A minibinder against a family 105 glycoside hydrolase

A lysine stands on a loop of our target, a family 105 glycoside hydrolase, where it meets an aspartate from the second helix of a 75-residue minibinder. The binder's first helix lies along an acidic helical stretch of the target, and its third reaches other loops. The structures here are computed, and every effect on binding is a prediction rather than a measurement.

Target sequence: MPSHMHGVAAEDVHKQIRLLIHELVNIKDTTGEFLLKLDDGRIIDTKGWNDWEWTHGIGLYGIWKYYEMTGEDEWLKIIEDWFQARFKEGHKGKNINTMAVFLTLAFVYEKTGNPTYLPWLDSWAEWAYHDLPRTRHGGMQHITYLEVNDQQLWDDTLMMTVMPLAKIGLVLNRPHYVAEAKKQFLLHIQYLFDTKTGLFFHGWTFKDGGHNFADARWARGNSWVTIVIPEFLELVGLKTDDPLGSHLINTLESQCEVLAKLQVPNGLWRTLLDVSEEEGSYVEASATAGFAYGMLKAERRRYVGKQYSEVAVKAIKAVLENISPEGELLNTSFGTGMGHDLQHYKDIPRTSMPYGQAMAMMALVEFLRVFV

Starting binder: DDFDDFLRERRERRRRLRERYGPEELAEVEAHDALDEALAILYFRYGDDAYAKLAEYLRAGYTPAEVYEIERRRR

Computed backbone of the complex, before any changes:
């Protein structure tokens, strides 16, 4: 009966997800504008599909979500082909961002049992647990291709490294990886959650007396938290009456309350959540998709009540309106380092990216799970 | 000393990995180990300057394996 949910046909949503996936694997950086050019001469293609960065890690996870729902082997093949090619080429460095692919690989290994994945999962998790530098108090330092980011915590780390480490811990029966992931959630919330607003700052540094840089309440940074809290609760099986489970849920609920107030009438959120469009804070579709995903999943899992359903559905419709006929999610922002002023975030160019495609996929998959 | 302990711990982790998996499963994983080992040594010696030091070596034409051997042998 529910072939149409909130004026949206389920088959049209499936069509858009398939279009998003097919366009994701065909995205190209035709101008070279979005390449990362490293000091040692290496080049990282963050926009094209055939390289290894967090943008591809999130890309893979979006495709995994659709495979998980449908069981259609076409999507699994895309994922496994990406890993086969990248493993043959070799990684270009272990860091917070390049770890992101291993969340998907851990799920794929769990599903397929392919033993060739195990040494990769094992080796990279051991690196994340033992070798990845820690900040004061033991937070994972947000090392990237471009910067060491000494003594810095970023929202992003929870999605890019902490979630993969937790999943590998479950797959390999290493409870100390899961314990480490719990510690990282606590530390990142401690330094990044702004109790005055209910939103997250992008980052924290233990240097210079400790501070949150520009105090930017950045949409994509917030969306990582909105995504990872329900993901982690589900992954680890934390119950709502568990002290950590309750803490994570309360944090998510506080964020959702503020996000609901800040949603633009067209259903999107601005890239700096609390800065007006007139002041240069453009609307941003990828973070919007992330917020919709987290709200819908939290509702479906009963971590929060249904008071955010209307907000999330409005966001889903805005995401659908921002998918081009060719399948690009429009108004996706490019990657960035840490901004030291708010203008930094306003200046991030918008371009279609693998991660944006995937965040739209995840949101649309979750919409189908909640309403179909 | 602390450096000898560091090297011993890394060798032990690699030994455990090799005990768990066959050579076929390890071939591609280990093909790029040199970068990881070079970075690990550079982090031990230079802390936050590790990536800058790596870039300096690579611009000078050294491979990651050569960086590892230089730093491992350095007194």
């Amino acid at each position: 009966m529910p072939s149409h949910m909130h004026g949206v046909a389920a088959e049209d949503v499936h069509k858009q997800i398939r279009l998003l996936i097919h366009e994701l694997v065909n995205i190209k950086d035709t101008t070279g504008e979005f390449l990362l050019k490293l000091d040692d001469g290496r080049i990282i293609d963050t926009k094209g599909w055939n390289d290894w960065e967090w943008t591809h890690g999130i890309g893979l996870y979006g495709i995994w979500k659709y495979y998980e729902m449908t069981g259609e082997d076409e999507w699994l093949k895309i994922i496994e082909d990406w890993f086969q090619a990248r493993f043959k080429e070799g990684h270009k460095g272990k860091n917070i961002n390049t770890m992101a692919v291993f969340l998907t690989l851990a799920f794929v290994y769990e599903k397929t049992g392919n033993p060739t994945y195990l040494p990769w999962l094992d080796s990279w998790a051991e690196w994340a647990y033992h070798d990845l530098p820690r900040t004061r108090h033991g937070g994972m330092q947000h090392i990237t291709y471009l910067e060491v980011n000494d003594q810095q915590l970023w929202d992003d780390t929870l999605m890019m490294t902490v979630m993969p480490l937790a999943k590998i811990g479950l797959v390999l029966n290493r409870p100390h990886y899961v314990a480490e992931a719990k510690k990282q959630f606590l530390l990142h919330i401690q330094y990044l959650f702004d109790t005055k607003t209910g939103l997250f700052f992008h980052g924290w540094t233990f240097k210079d007396g400790g501070h949150n840089f520009a105090d930017a309440r950045w949409a994509r940074g917030n969306s990582w938290v909105t995504i990872v809290i329900p993901e982690f609760l589900e992954l680890v099986g934390l119950k709502t009456d568990d002290p950590l489970g309750s803490h994570l849920i309360n944090t998510l609920e506080s964020q959702c309350e503020v996000l609901a107030k800040l949603q633009v009438p067209n259903g999107l959120w601005r890239t700096l959540l609390d800065v007006s469009e007139e002041e240069g804070s453009y609307v941003e579709a990828s973070a919007t998709a992330g917020f919709a995903y987290g709200m819908l999943k939290a509702e479906r899992r009963r971590y929060v009540g249904k008071q955010y359903s209307e907000v999330a559905v409005k966001a889903i419709k805005a995401v659908l309106e921002n998918i081009s006929p060719e399948g690009e999610l429009l108004n996706t922002s490019f990657g960035t380092g840490m901004g030291h002023d708010l203008q930094h975030y306003k200046d991030i160019p918008r371009t279609s990216m693998p991660y944006g495609q995937a965040m739209a996929m995840m949101a649309l998959v979750e919409f189908l799970r909640v309403f179909v | 000393d602390d450096f000898d302990d560091f090297l011993r711990e890394r060798r032990e982790r690699r030994r455990r990995l090799r005990e768990r998996y066959g050579p076929e499963e390890l071939a591609e994983v280990e093909a790029h180990d040199a970068l990881d080992e070079a970075l690990a040594i550079l982090y031990f010696r230079y802390g936050d300057d590790a990536y800058a030091k790596l870039a300096e070596y690579l611009r000078a034409g050294y491979t990651p394996a050569e960086v590892y051997e230089i730093e491992r042998r350095r007194r």

Each round modifies the parent, meaning the best design so far.

Round 1 is E28→I/R59→Y, and with these in the sequence, predicted affinity is far lower. In the parent, E28 rests against target F87 and R59 hydrogen-bonds to the backbone of target D39. The variant cannot be placed reliably, so the damage cannot be traced to either contact.

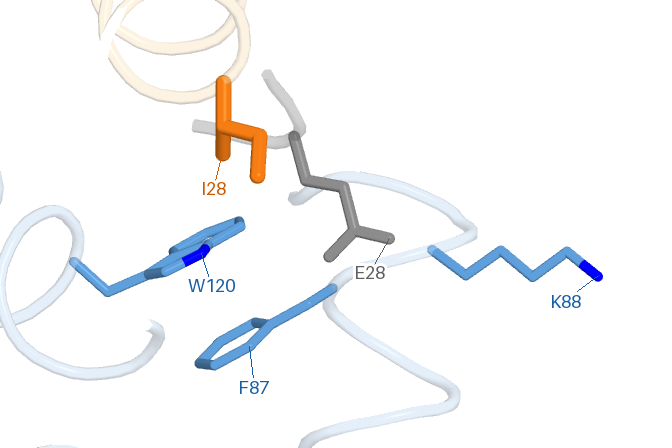
E28→I near target F87, K88 and W120, with the old side chain gray, the new one orange and target residues blue. Throughout, dashed lines are the polar contacts of just the one model drawn; some don't hold up in repeat predictions, and the text doesn't count them.

Round 2, Y43→F/R72→E: modelled binding improves over the parent. Without its hydroxyl, the binder's ring keeps target P133 and trades I143 for V148. Binder D48 gains a salt bridge to target K207, while binder Y51 picks up target Y145 and a hydrogen bond to the T144 backbone. Binder position 72 has no lasting contact before or after, so a better nonpolar fit at 43 is the likelier explanation, though unproven. Both changes are kept.

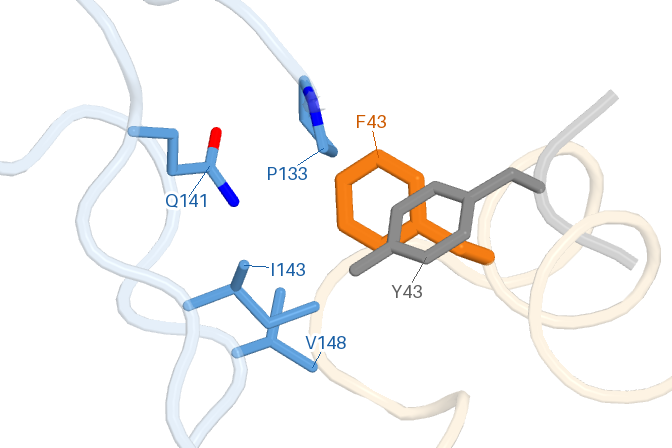
Y43→F among target P133, Q141, I143 and V148.

Round 3, L17→E/D36→H, is computed to be strongly affinity-reducing. The parent's L17 lies against target D122 and S123, and its D36 bonds to target H91 and K94. No dependable placement emerges. Plausibly the glutamate is repelled by D122, while histidine gives up the charge that suited K94.

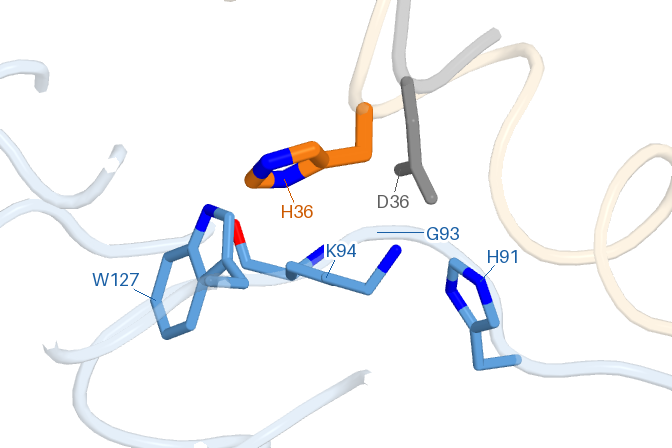
D36→H overlaid on the parent's pose, with target H91, K94 and W127.

Once E28→W/V29→M goes in for round 4, expected affinity is lower. The tryptophan retains the glutamate's contacts with target F87 and W120, and the methionine adds target S123 to the valine's P119 and W120. The contacts do not explain the loss.

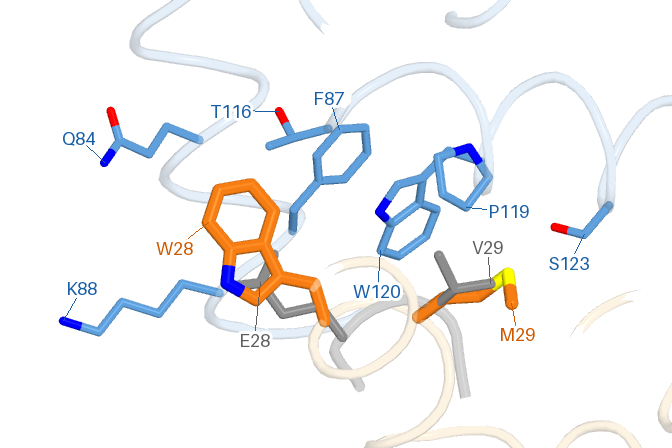
E28→W/V29→M beside target F87, P119, W120 and S123.

Round 5, L54→N/L58→R: predicted binding strengthens. Both binder leucines leaned on target D40. Now N54 hydrogen-bonds to that aspartate, and R58 lies against it and bonds to its backbone. Polar donors probably suit this acidic loop better than hydrocarbon does, although the two changes cannot be separated. Binder R10 also settles against target D131, and binder D36 gains a bond to the target's K94 backbone. This becomes the parent.

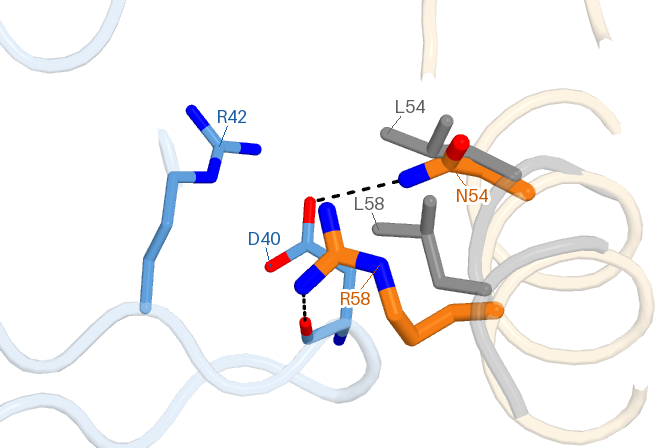
L54→N/L58→R with target D40 and R42.

In round 6, L17→R/E28→F is predicted to cut affinity sharply. Where leucine sat against target D122 and S123, arginine only grazes S123. The phenylalanine keeps target F87 and adds K88, but the recent gains at binder R10 and D36 disappear, as does a bond from binder D48 to the target's D150 backbone. Such scattered losses suggest that the whole binder sits less snugly.

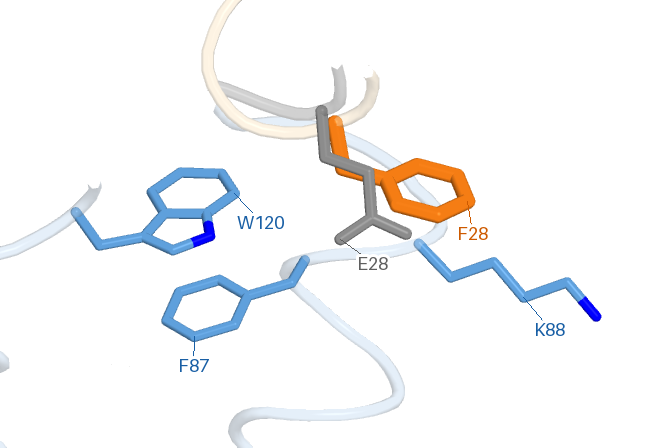
E28→F next to target F87, K88 and W120.

With L35→N/G47→V in place for round 7, computed affinity is much lower. Binder L35 rested on target R42, whereas asparagine merely skims R42 and the K92 to K94 loop. The valine loses the glycine's faint touch on target V148. The binder shifts, and its D36 lets go of target H91 and K94. New salt bridges, from binder D33 to target K94 and binder E37 to target R42, evidently do not compensate.

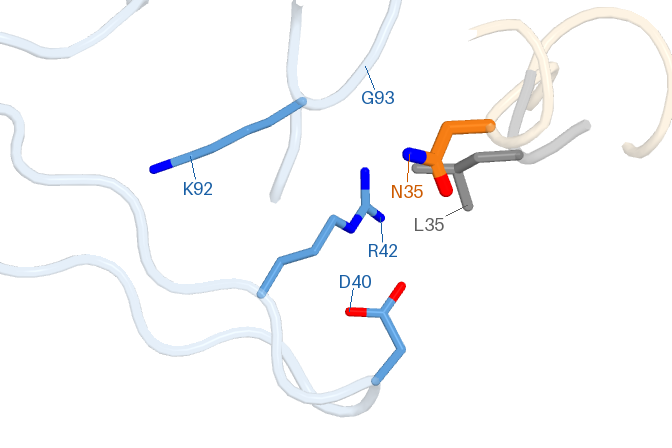
L35→N near target D40, R42, K92 and G93.

Round 8, R20→Q/F43→L: modelled binding deteriorates badly. The parent's R20 pairs with target D122, and its F43 nestles among target P133, Q141 and V148. The variant has no trustworthy bound structure. Losing the charge, the ring or both could be responsible.

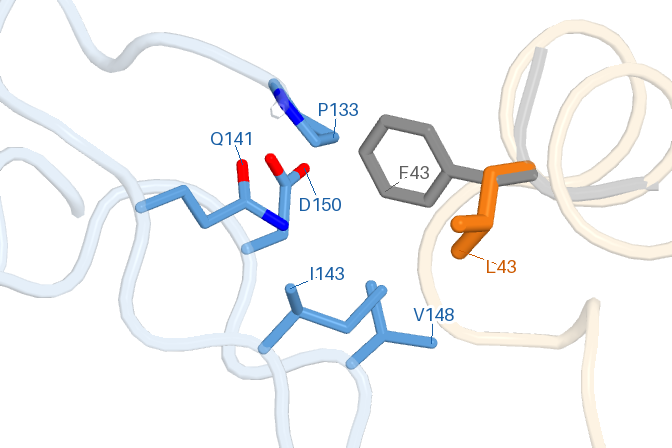
F43→L overlaid on the parent's pose, with target P133, Q141 and V148.

Round 9, E28→L/F43→L, also comes out as strongly affinity-reducing in the prediction. The binder adopts a different pose, with its residue 28 moving from target F87 to P115 and T116. Binder L43 holds none of the ring's contacts, which suggests that hydrophobicity alone is insufficient there.

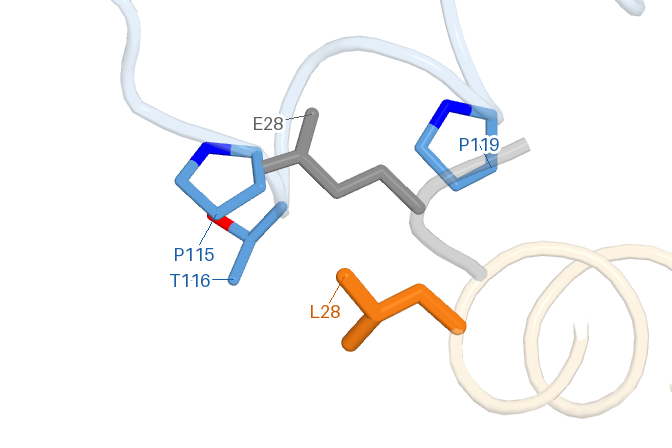
E28→L with target P115, T116 and P119, the parent superimposed on the new pose.

Once round 10 introduces R10→D/D33→Y, predicted affinity falls steeply. In the parent, R10 forms a salt bridge with target D131, and D33 brushes target K94. The variant's placement is uncertain. An aspartate facing D131 should be repelled, though the bulky tyrosine may contribute too.

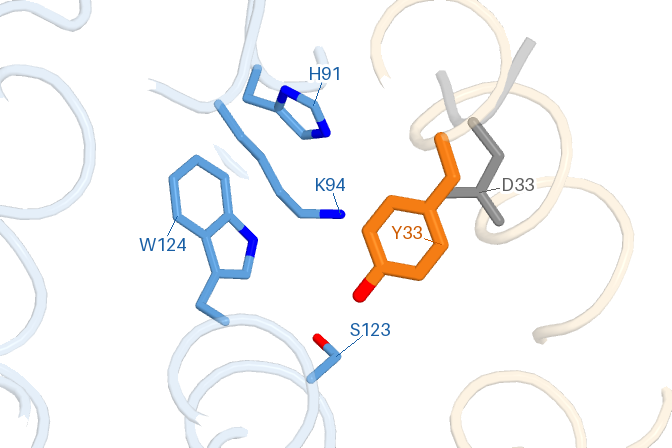
D33→Y overlaid on the parent's pose, with target H91, K94, S123 and W124.

Round 11, D36→W/G47→I: computed binding is far weaker than the parent's. Binder D36 held target H91 and K94, while G47 lightly touched target V148, and now no convincing complex forms. Tryptophan cannot replace the salt bridge, and a branched residue may strain the binder loop that glycine occupied.

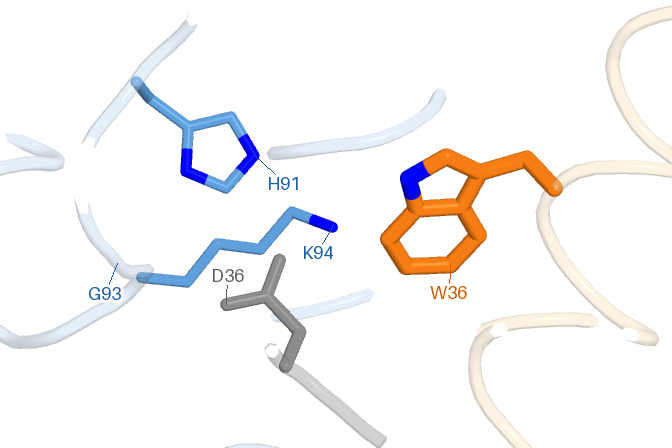
D36→W overlaid on the parent's pose, with target H91, G93 and K94.

For F43→A/R58→N in round 12, the prediction is a large loss of affinity. Asparagine preserves the arginine's contacts with target D40, but alanine no longer reaches target P133, Q141 or V148. Binder R10 also loses its packing against target D131, and binder D36 its bond to the target's K94 backbone. The missing ring is the likelier cause.

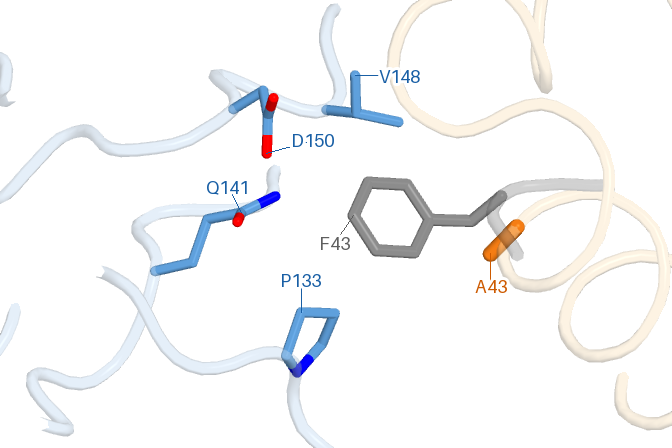
F43→A facing target P133, Q141, V148 and D150.

With R13→F/I70→L in the sequence for round 13, expected affinity is higher. Binder R13 lay against target H130 and paired with D131. Phenylalanine gives up that salt bridge and lies across target E126, W127 and D131. Binder position 70 stays off the interface, so I suspect the benefit comes from the ring meeting W127 while binder R10 still balances D131. Both changes carry forward.

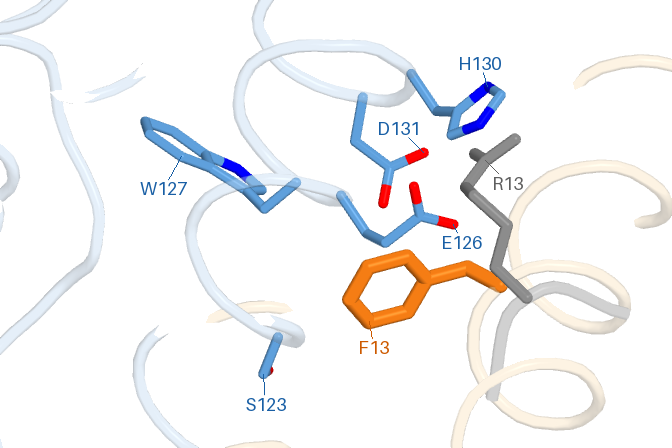
R13→F beside target E126, W127, H130 and D131.

Round 14, R20→L/D36→A: predicted binding drops well below the parent's. Binder R20 bridged to target D122 and E126, whereas leucine scarcely reaches D122. Alanine still touches target K94 but loses the aspartate's polar bonds to it and to H91. Binder D33 takes up both partners without rescuing the design, and binder F13 slides from target W127 to H130.

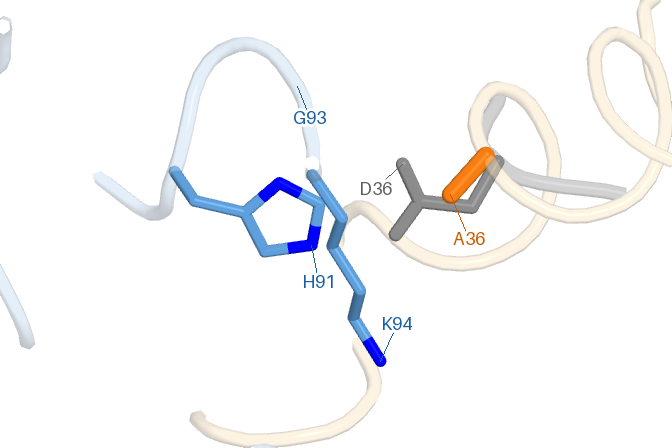
D36→A beside target H91, G93 and K94.

Round 15, R16→I/D36→I, is modelled as severely affinity-reducing. The parent's R16 pairs with target E126 and leans on H130, while its D36 grips target H91 and K94. The variant finds no reliable position, plausibly because salt bridges vanish from both helices at once.

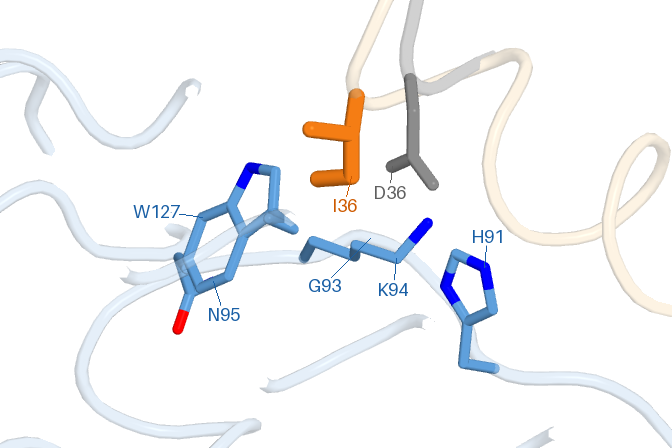
D36→I overlaid on the parent's pose, with target H91, G93, K94 and N95.

The best design is that of round 13. It carries R13→F/Y43→F/L54→N/L58→R/I70→L/R72→E and is predicted to bind far better than the start, with a confidently modelled interface.

Final binder: DDFDDFLRERREFRRRLRERYGPEELAEVEAHDALDEALAILFFRYGDDAYAKNAEYRRAGYTPAEVYELEERRR

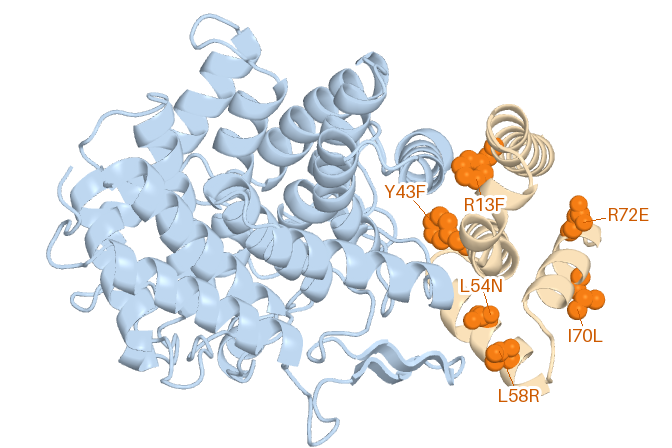
The final complex, with the target pale blue, the binder pale orange and side chains that differ from the start as orange spheres.

Since changes always came in pairs, preferences at single positions are inferences. Along the binder's first helix, the predictions favor arginines at 10, 16 and 20 facing target D131, E126 and D122, with phenylalanine at 13 against target W127 and leucine at 17. Binder Y21 and V29 cover the patch around target P119. The target loop bearing H91 and K94 is best met by aspartate at binder 36, supported by H32 and L35. Binder 43 favors phenylalanine against target P133 and V148, with binder Y51 also covering V148, and binder 54 and 58 favor hydrogen-bond donors toward target D40.

The predictions argue against removing the charges at binder 10, 16, 20 or 36, putting a charge at 17, or shrinking the side chain at 43. Designs that replace binder G47 or make binder E28 hydrophobic also fare worse in every pairing tried, even when they gain new contacts.